The binder covers a largely helical surface of a bacterial Rrf2 family transcriptional regulator. One helix presents a row of basic side chains, a second carries acidic and nonpolar ones, and a short strand and several loops complete the site.

The target sequence is: MLRISDAASIGMHAMIYMAAWPGRLLATAEVAEALHVSEAHLSKVLQRLHRVGLVEAVRGPKGGFRLTVAPEECTLLRVFESIEGPLVESTCLLGLPKCDASDCCFGGVLAQVNRIVHEHLASTRLSDVSRIFGRVTGEKR

The starting binder, an antibody Fv, is: VH: EVQLVESGGGLVKPGGSLRLSCAASGYTFNSQLFHWVRQAPGKGLEWIGYINVYSGKTHYNEKFKTRFTISVDKAKNSAYLQMNSLRAEDTAVYYCTRLFYTPDPHFYWGQGTLVTVSS VL: DIQMTQSPSSLSASVGDRVTITCRASEDIDDELAWYQQKPGKVPKLLIYDADELKTGVPSRFSGTGSGTDYTLTISSLQPEDVATYFCQQLGSNTYTFGQGTKLEIK

Structure prediction before any mutation:
């Protein structure tokens, strides 16, 4: 089955959040509060995103992170693969190295799930989903 | 397969300039950074700096910031290192490197290009 | 720039010995540290990332420990093929500085 690690989940959500303010420098504490994750965990994920060039880091008391990519040019798949490496299209649930799909107890459903997820991630830009965080949403006070 | 090929090394006199190139091929979809690193004969590794191919943003080791400039040609998937006011101490093999995750990290290194600074 | 001080600069040991190499960072790098092995005429090979994570395919006799500013690479039982120069690198900032290196030889 497809596994999305905590790092990949946090990384994708952080990139989506930052895509609402392209070019803006965002403090780690601000992003951590918005995502409801620990600042320490988010910092580790942001440093990985920085090492692959998806965000830029600015050190110091007024520091933070900002996107280096235009939100309309970066897919969710690019973010996922920057953290996890290539998304494999078929995975045996038991982790066996050679699983014969004709004899698989899941009847190929894992391959179908992987394909659906891959297609969605590949076709979805940060700009397509950044509205989750991009509004000032005082409407539910 | 990821490949990095450095070129442009050679012999140059002190005070001269030289431009090195790094051409990348293969999968590059999960890293935007080109790093330059050098190693003088019998010495350790020195990180020079990097450029983000997408943003054009650079960061340098302070030791090199005034004399070395990193640039990129995004269309050619290539990075460049412009070295000015060269000194004998700049004699080294110069490498470009890139970091990818698959799923654990991999640093890909070119073969290096030798720069010799001497009279 | 974060300075990385690596020690010792050279080390001689016998097959089977436990070997330790240290790196000290000039400021906290939050475990963003890598260890490399470089054999003569070769480019460096990654051994350890995130201070203590063993890279796939690296023998289990290699391990990393440490936190904050102080980090250690350990070879639990030295083998003849471990003759190399070892480097640490910090990745905890916008600069990616290396330690000076440690040459490891067999007695």
């Amino acid at each position: 089955m497809l596994r999305i690690s905590d790092a990949a989940s946090i990384g994708m959500h952080a990139m989506i959040y930052m895509a609402a303010w392209p070019g803006r420098l965002l403090a780690t504490a601000e992003v951590a509060e918005a995502l409801h994750v620990s600042e320490a965990h988010l910092s580790k994920v942001l440093q990985r995103l920085h090492r692959v060039g998806l965000v830029e880091a600015v050190r110091g008391p007024k520091g933070g992170f900002r996107l280096t990519v235009a939100p309309e040019e970066c897919t969710l798949l690019r973010v996922f693969e920057s953290i996890e490496g290539p998304l494999v299209e078929s995975t045996c649930l038991l982790g066996l190295p050679k699983c014969d799909a004709s004899d698989c107890c899941f009847g190929g459903v894992l391959a179908q799930v992987n394909r659906i997820v891959h297609e969605h991630l590949a076709s979805t830009r940060l700009s397509d989903v950044s509205r989750i965080f991009g509004r000032v949403t005082g409407e539910k006070r | 397969e990821v490949q990095l090929v450095e070129s442009g090394g050679g012999l140059v006199k002190p005070g001269g300039s030289l431009r090195l190139s790094c051409a990348a091929s293969g999968y590059t979809f999960n890293s935007q950074l080109f790093h330059w690193v050098r190693q003088a004969p019998g010495k350790g590794l020195e990180w020079i700096g990097y450029i983000n191919v997408y943003s054009g943003k650079t960061h340098y080791n302070e030791k090199f910031k005034t004399r070395f400039t990193i640039s990129v040609d995004k269309a050619k998937n290539s990075a460049y290192l412009q070295m000015n006011s060269l000194r004998a101490e700049d004699t080294a093999v110069y490498y470009c490197t890139r970091l990818f995750y698959t799923p654990d990290p991999h640093f890909y290194w070119g073969q290096g290009t030798l720069v010799t600074v001497s009279s | 720039d974060i300075q990385m001080t690596q020690s010792p600069s050279s080390l001689s040991a016998s097959v089977g010995d436990r070997v330790t190499i240290t790196c000290r960072a000039s400021e906290d790098i939050d475990d963003e540290l890598a260890w490399y092995q470089q054999k003569p005429g070769k480019v460096p090979k990654l051994l350890i990332y995130d201070a203590d994570e063993l890279k796939t395919g690296v023998p289990s006799r290699f391990s990393g420990t440490g936190s904050g500013t102080d980090y250690t690479l350990t070879i639990s039982s030295l083998q003849p093929e471990d003759v190399a120069t070892y480097f640490c690198q910090q990745l905890g900032s916008n600069t990616y500085t290396f330690g000076q290196g440690t040459k490891l030889e067999i007695k």

All structures and outcomes here are computed, and no statement about binding has been tested by experiment. Numbering runs sequentially along each chain. Binder residues are marked heavy or light, and unmarked residues belong to the target. Each candidate is compared with the parent sequence, the best design up to that point.

In silico, heavy Leu33Phe should lower affinity sharply. The leucine packs against Arg51 and Gly53, whereas the variant cannot be placed on the target with confidence. A rigid aromatic ring may be too bulky for this close approach to the target's backbone.

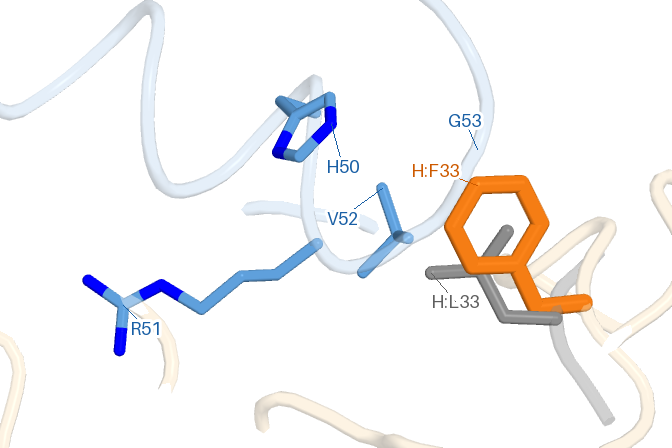
Heavy Leu33Phe beside target residues His50 to Gly53, with the old side chain in gray, the new one in orange and the target in blue. Each close-up shows one of several predicted models, with close polar atoms joined by dashes; the text counts only contacts that most of the models share.

The heavy Pro105Met variant is predicted to bind more tightly and becomes the parent sequence. The proline makes no steady contact, and the methionine only grazes Arg51, while light Ser93 and light Tyr96 each lose an interaction. These contacts do not explain the gain, although removing a proline may let the third heavy loop settle differently.

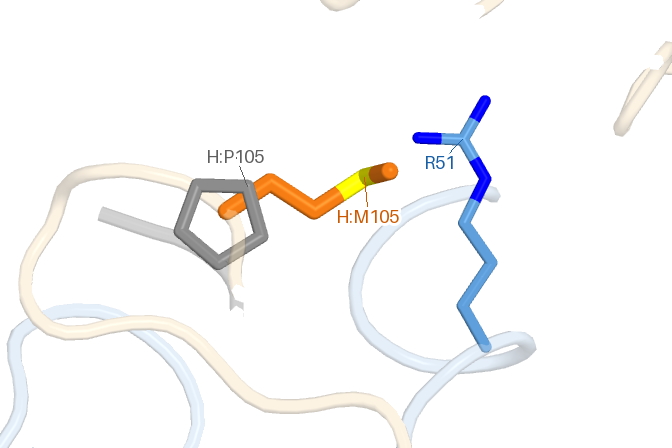
Heavy Pro105Met near Arg51.

With heavy Phe29Lys + heavy Ser31Thr + heavy Ser55Asn + light Gly92Tyr, the modelled binder holds the target more firmly, and all four are carried forward. Heavy Lys29 forms a backbone hydrogen bond to Arg78 where the phenylalanine had no steady contact. Light Tyr92 keeps the glycine's backbone bond to Arg59 and adds packing against it. Heavy positions 31 and 55 remain marginal, and light Asp30 loses its salt bridge to Lys44. No single substitution can be credited.

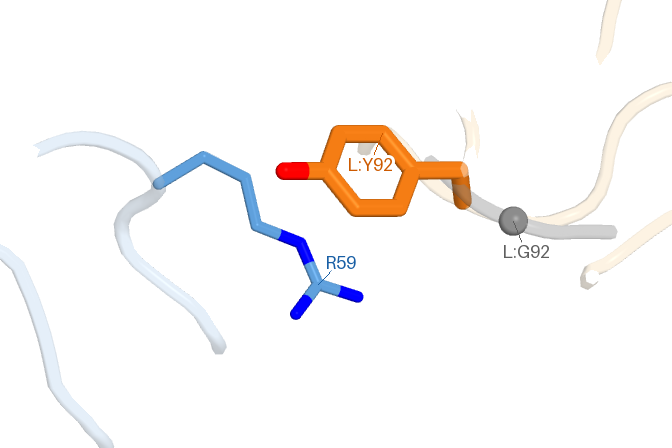
Light Gly92Tyr beside Arg59.

For heavy Thr102Asn, the computed verdict is greatly weakened binding. The threonine packs on Gly85, but the asparagine merely brushes Ile83, and neighbouring heavy Tyr101 loses its hydrogen bond to Arg51 and its packing on Val52. The branched threonine probably helps hold this loop in position.

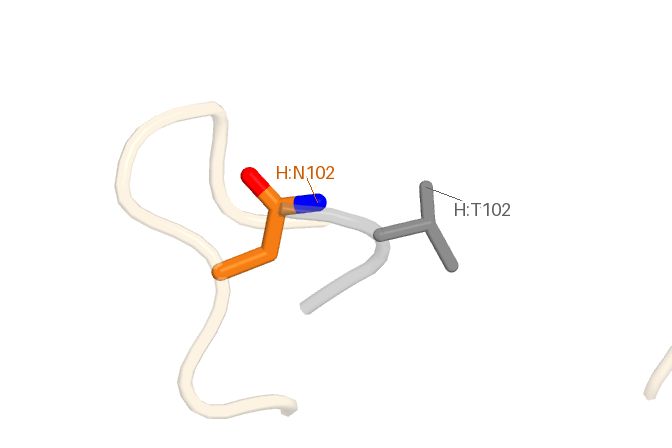
Heavy Thr102Asn, with the parent binder laid onto the new pose and no target residue close enough to draw.

Carrying heavy Asn30Gly, the binder is unchanged in predicted binding, so the parent sequence stays. Packing on Glu81 gives way to glancing contacts, while heavy Thr31 and heavy Leu33 now pack on Val52. The asparagine side chain appears dispensable.

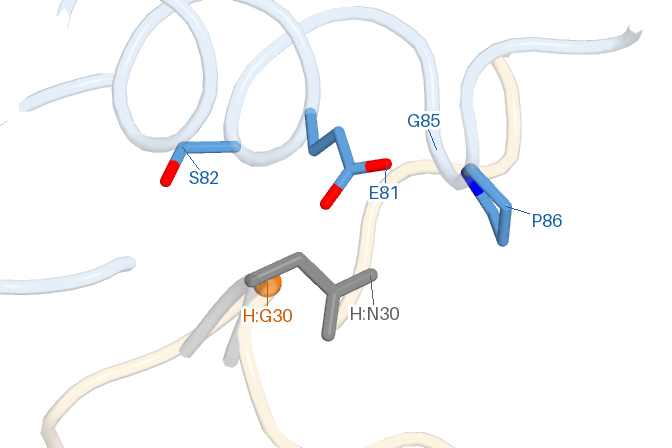
Heavy Asn30Gly near Glu81, Ser82, Gly85 and Pro86.

By calculation, heavy Gln32Leu should raise affinity, and it joins the parent sequence. Both residues form a backbone-to-backbone hydrogen bond with Val52 and pack on Gly53, though the leucine no longer packs on Val52. Elsewhere, heavy Leu33 regains its packing on Arg51 and light Tyr96 its hydrogen bond to His50. A nonpolar side chain may sit more comfortably here than an amide and help seat the surrounding residues.

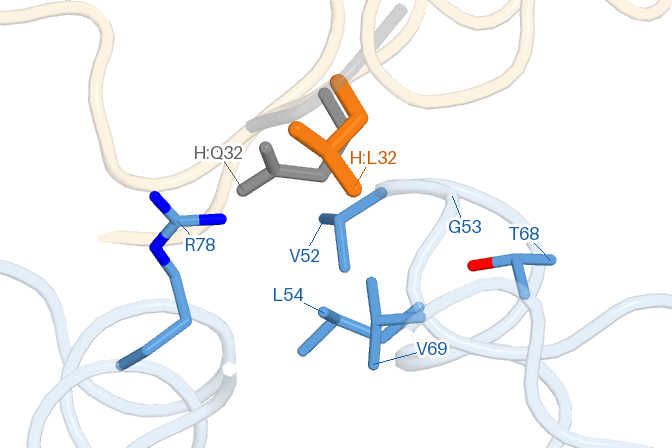
Heavy Gln32Leu among Val52, Gly53, Leu54, Thr68, Val69 and Arg78.

The light Tyr92Leu variant is expected to bind about as tightly as the parent sequence and is not retained. The backbone bond and packing on Arg59 dwindle to faint contact with Gln47 and Arg59. New interactions, heavy Tyr50 with His50 and light Ser93 with Arg59, may compensate.

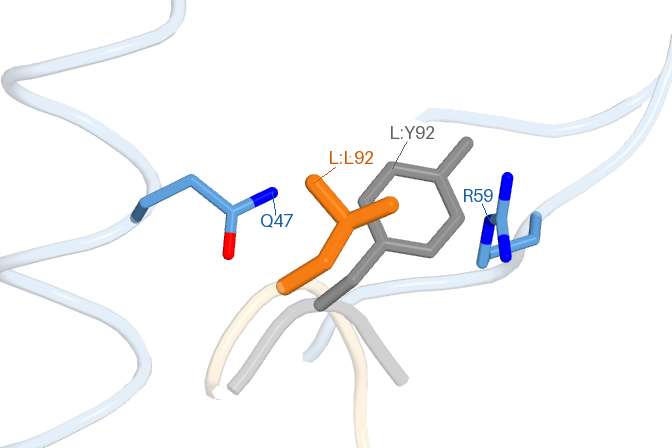
Light Tyr92Leu near Gln47 and Arg59.

With light Asn94Gln, the modelled binder holds the target just as firmly, and the asparagine stays. The longer amide gives up the hydrogen bond to His50 but keeps the one to the Ala57 backbone and packs on that residue. Either amide seems able to serve this strand.

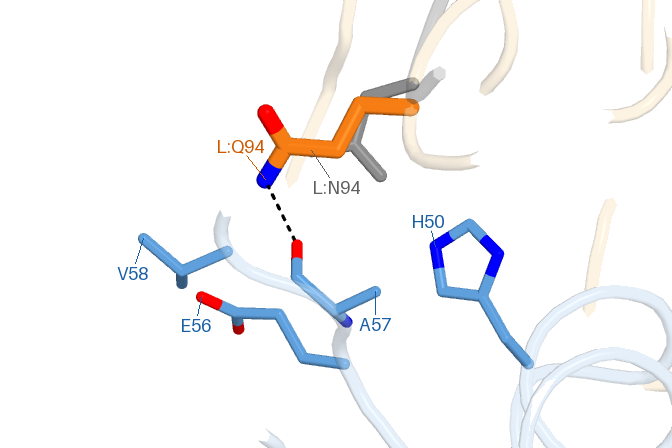
Light Asn94Gln beside His50, Glu56, Ala57 and Val58.

For heavy Tyr101His, the prediction is weakened binding, and the tyrosine is kept. Tyrosine packs on Arg48, Val52 and Ile83, hydrogen bonds to Arg51 and pairs its backbone with that of Gly85. Histidine keeps the arginine contacts and adds hydrogen bonds to Arg48, but loses the rest. The smaller ring apparently cannot span both helices, and extra polar bonds do not make up for it.

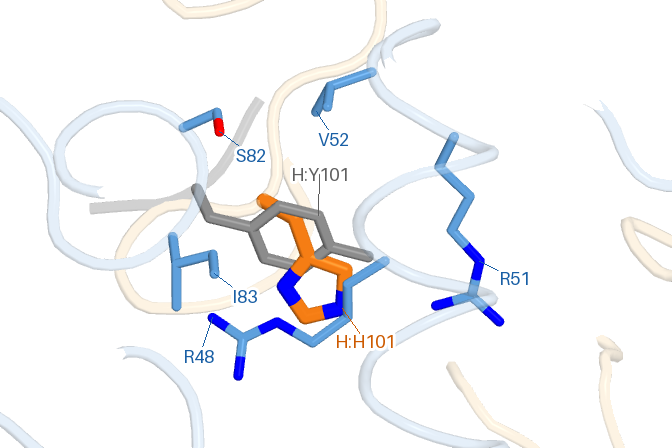
Heavy Tyr101His among Arg48, Arg51, Val52, Ser82 and Ile83.

Carrying light Tyr92Phe, the binder is unaltered in computed binding, leaving the parent sequence in place. The ring still packs on Arg59, though the backbone bond is gone. Since leucine is also tolerated, neither the hydroxyl nor the ring seems essential.

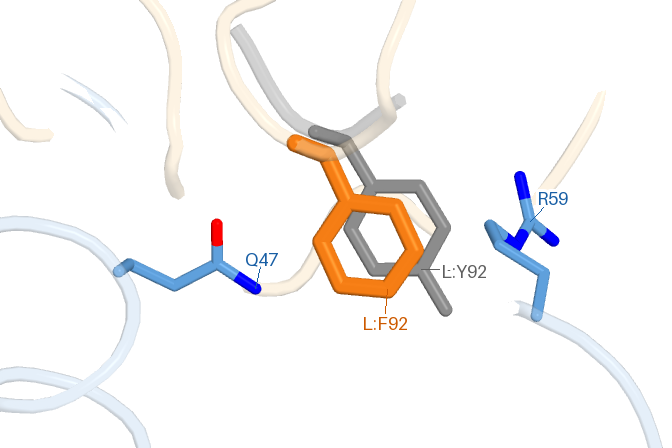
Light Tyr92Phe near Gln47 and Arg59.

In silico, heavy Tyr54Glu should not alter affinity, and it is set aside. The tyrosine packs on Thr68 and Val69 and hydrogen bonds to Glu73 and the Ala70 backbone. Glutamate keeps only the Val69 packing and brings its negative charge close to Glu73, but it forms a salt bridge with Arg78 that plausibly offsets these costs.

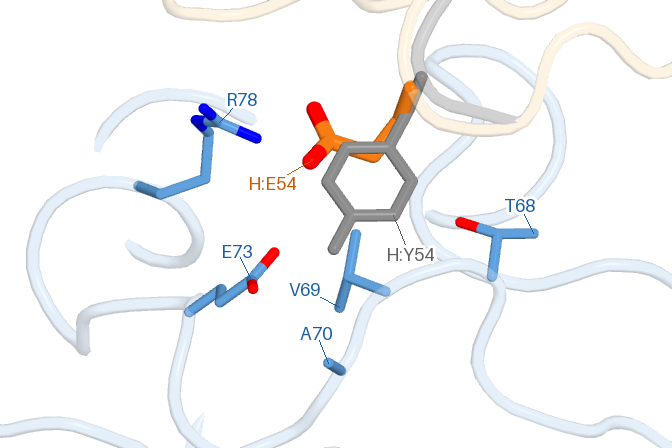
Heavy Tyr54Glu among Thr68, Val69, Ala70, Glu73 and Arg78.

The heavy Thr102Asn variant, now built on the parent sequence containing heavy Leu32, is predicted to bind less tightly. Packing on Gly85 disappears, and the asparagine finds no steady partner. Heavy Tyr101 shifts toward Ala7 and Leu49, losing its bonds to Arg51 and Gly85. This repeated disturbance supports the inference that the threonine positions its neighbour.

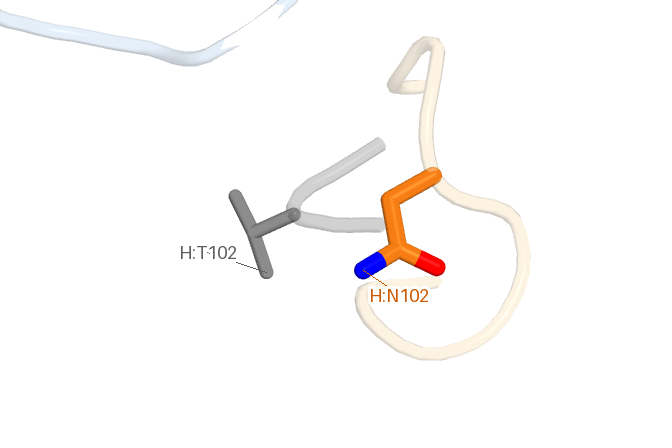
Heavy Thr102Asn, with the parent binder superposed on the new pose and no target residue within drawing range.

With heavy Pro103Gly, the binder is expected to hold the target equally firmly, and the proline remains. Packing on Glu84 is exchanged for a backbone-to-backbone hydrogen bond with Ile83. Glycine has the backbone NH that proline lacks, and the trade appears even.

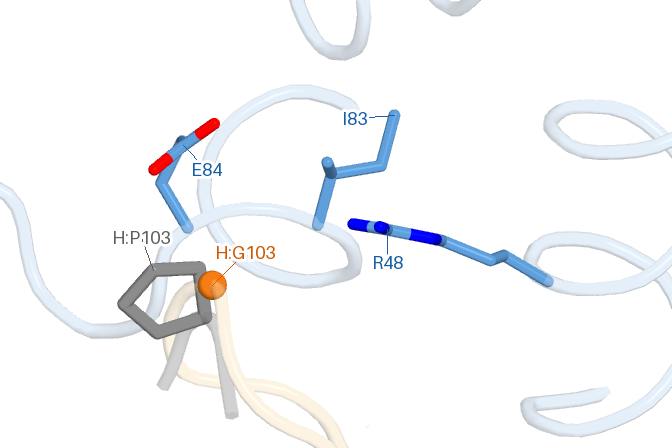
Heavy Pro103Gly near Arg48, Ile83 and Glu84.

For heavy Thr31Ile + heavy Tyr54Val + heavy Tyr101Asp + light Ser93Gln, the computed result is much weaker binding. Heavy Asp101 forms salt bridges with Arg48 and Arg51 but abandons Val52, Ile83 and Gly85. Heavy Val54 retains only Val69, and heavy Ile31 stays marginal. Light Gln93 adds backbone hydrogen bonds to Gln47 and His50 and packs on Ala57 and Arg59. The blame cannot be divided, but the loss resembles that with histidine and suggests that complementary charge does not replace the reach of heavy Tyr101.

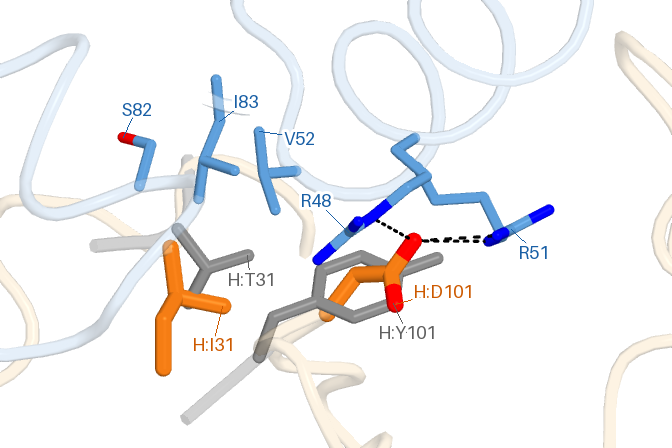
Heavy Tyr101Asp and heavy Thr31Ile near Arg48, Arg51, Val52, Ser82 and Ile83.

Carrying heavy Tyr27Arg + heavy Leu33Gln + heavy Tyr101Trp + light Leu91Met, the binder is severely impaired in predicted binding. No reliable pose emerges, so the new contacts are unknown. In the parent sequence, heavy Tyr27 bonds to Glu81 and packs on Pro86, and the other three residues all touch Arg51. Disturbing so many of that arginine's partners at once is a plausible cause, though none is isolated.

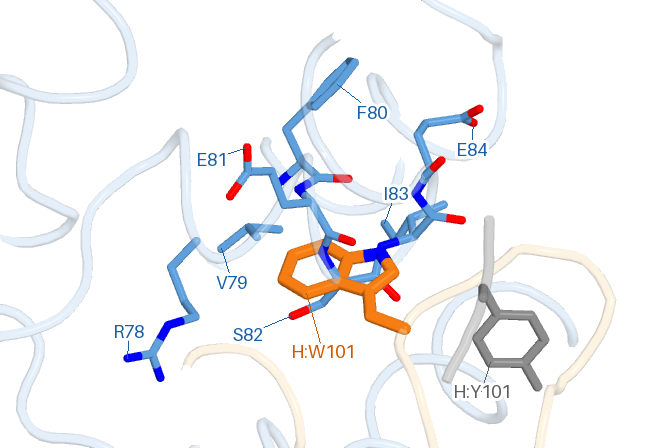
Heavy Tyr101Trp, with the variant laid onto the parent's pose beside target residues Arg78 to Glu84.

By calculation, heavy Lys29Phe + heavy Asn30Gly + heavy Thr31Ser + light Tyr92Leu should leave affinity unchanged, and the set is not adopted. Heavy Phe29 keeps the backbone bond to Arg78 and packs on Leu77, Arg78 and Glu81, so that bond does not require lysine. Heavy Gly30 gains a backbone bond to Ser82, heavy Ser31 stays marginal, and light Leu92 loses Arg59. Gains and losses may simply balance.

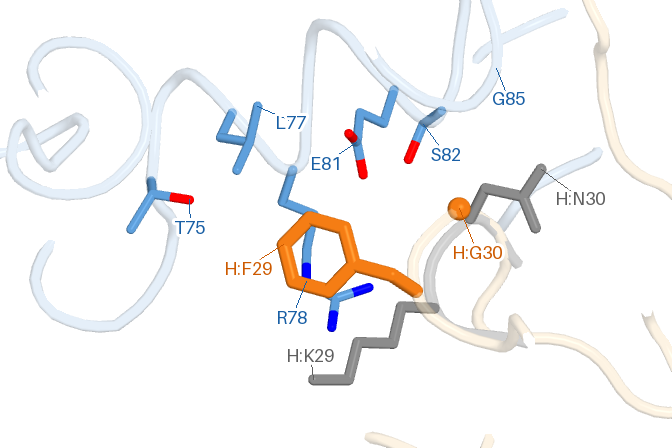
Heavy Lys29Phe and heavy Asn30Gly near Leu77, Arg78, Glu81 and Ser82.

The best design overall carries heavy Phe29Lys + Ser31Thr + Gln32Leu + Ser55Asn + Pro105Met and light Gly92Tyr. It is predicted to bind far better than the starting binder, and its interface is modelled with confidence.

Its sequence is: VH: EVQLVESGGGLVKPGGSLRLSCAASGYTKNTLLFHWVRQAPGKGLEWIGYINVYNGKTHYNEKFKTRFTISVDKAKNSAYLQMNSLRAEDTAVYYCTRLFYTPDMHFYWGQGTLVTVSS VL: DIQMTQSPSSLSASVGDRVTITCRASEDIDDELAWYQQKPGKVPKLLIYDADELKTGVPSRFSGTGSGTDYTLTISSLQPEDVATYFCQQLYSNTYTFGQGTKLEIK

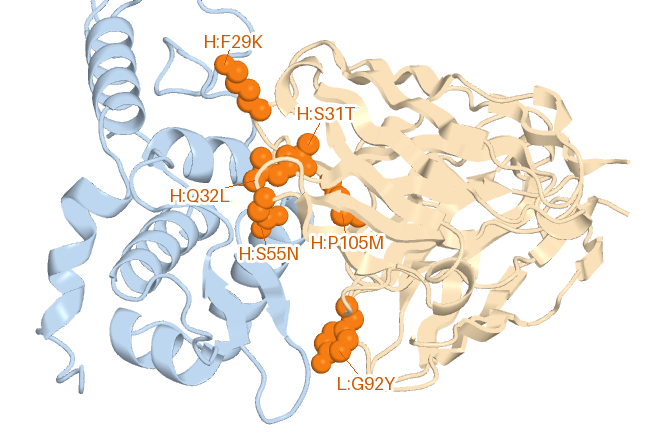
The final complex, with the target in pale blue, the binder in pale orange and the side chains that differ from the start as orange spheres.

The predictions favor a binder that surrounds Arg51, with salt bridges from light Glu32 and light Asp50 and packing from leucines at heavy 33, heavy 99 and light 91. They favor tyrosine at heavy 101 to span the two helices, supported by threonine at heavy 102, along with leucine at heavy 32 beside Gly53 and methionine over proline at heavy 105. Hydrogen-bonding side chains at light 94 and 96 serve Ala57 and His50. Heavy 30, 54 and 103 and light 92 tolerate the single substitutions tried. The changes to avoid are an aromatic ring at heavy 33, asparagine at heavy 102, and a smaller polar residue at heavy 101, even one that adds bonds to the arginines.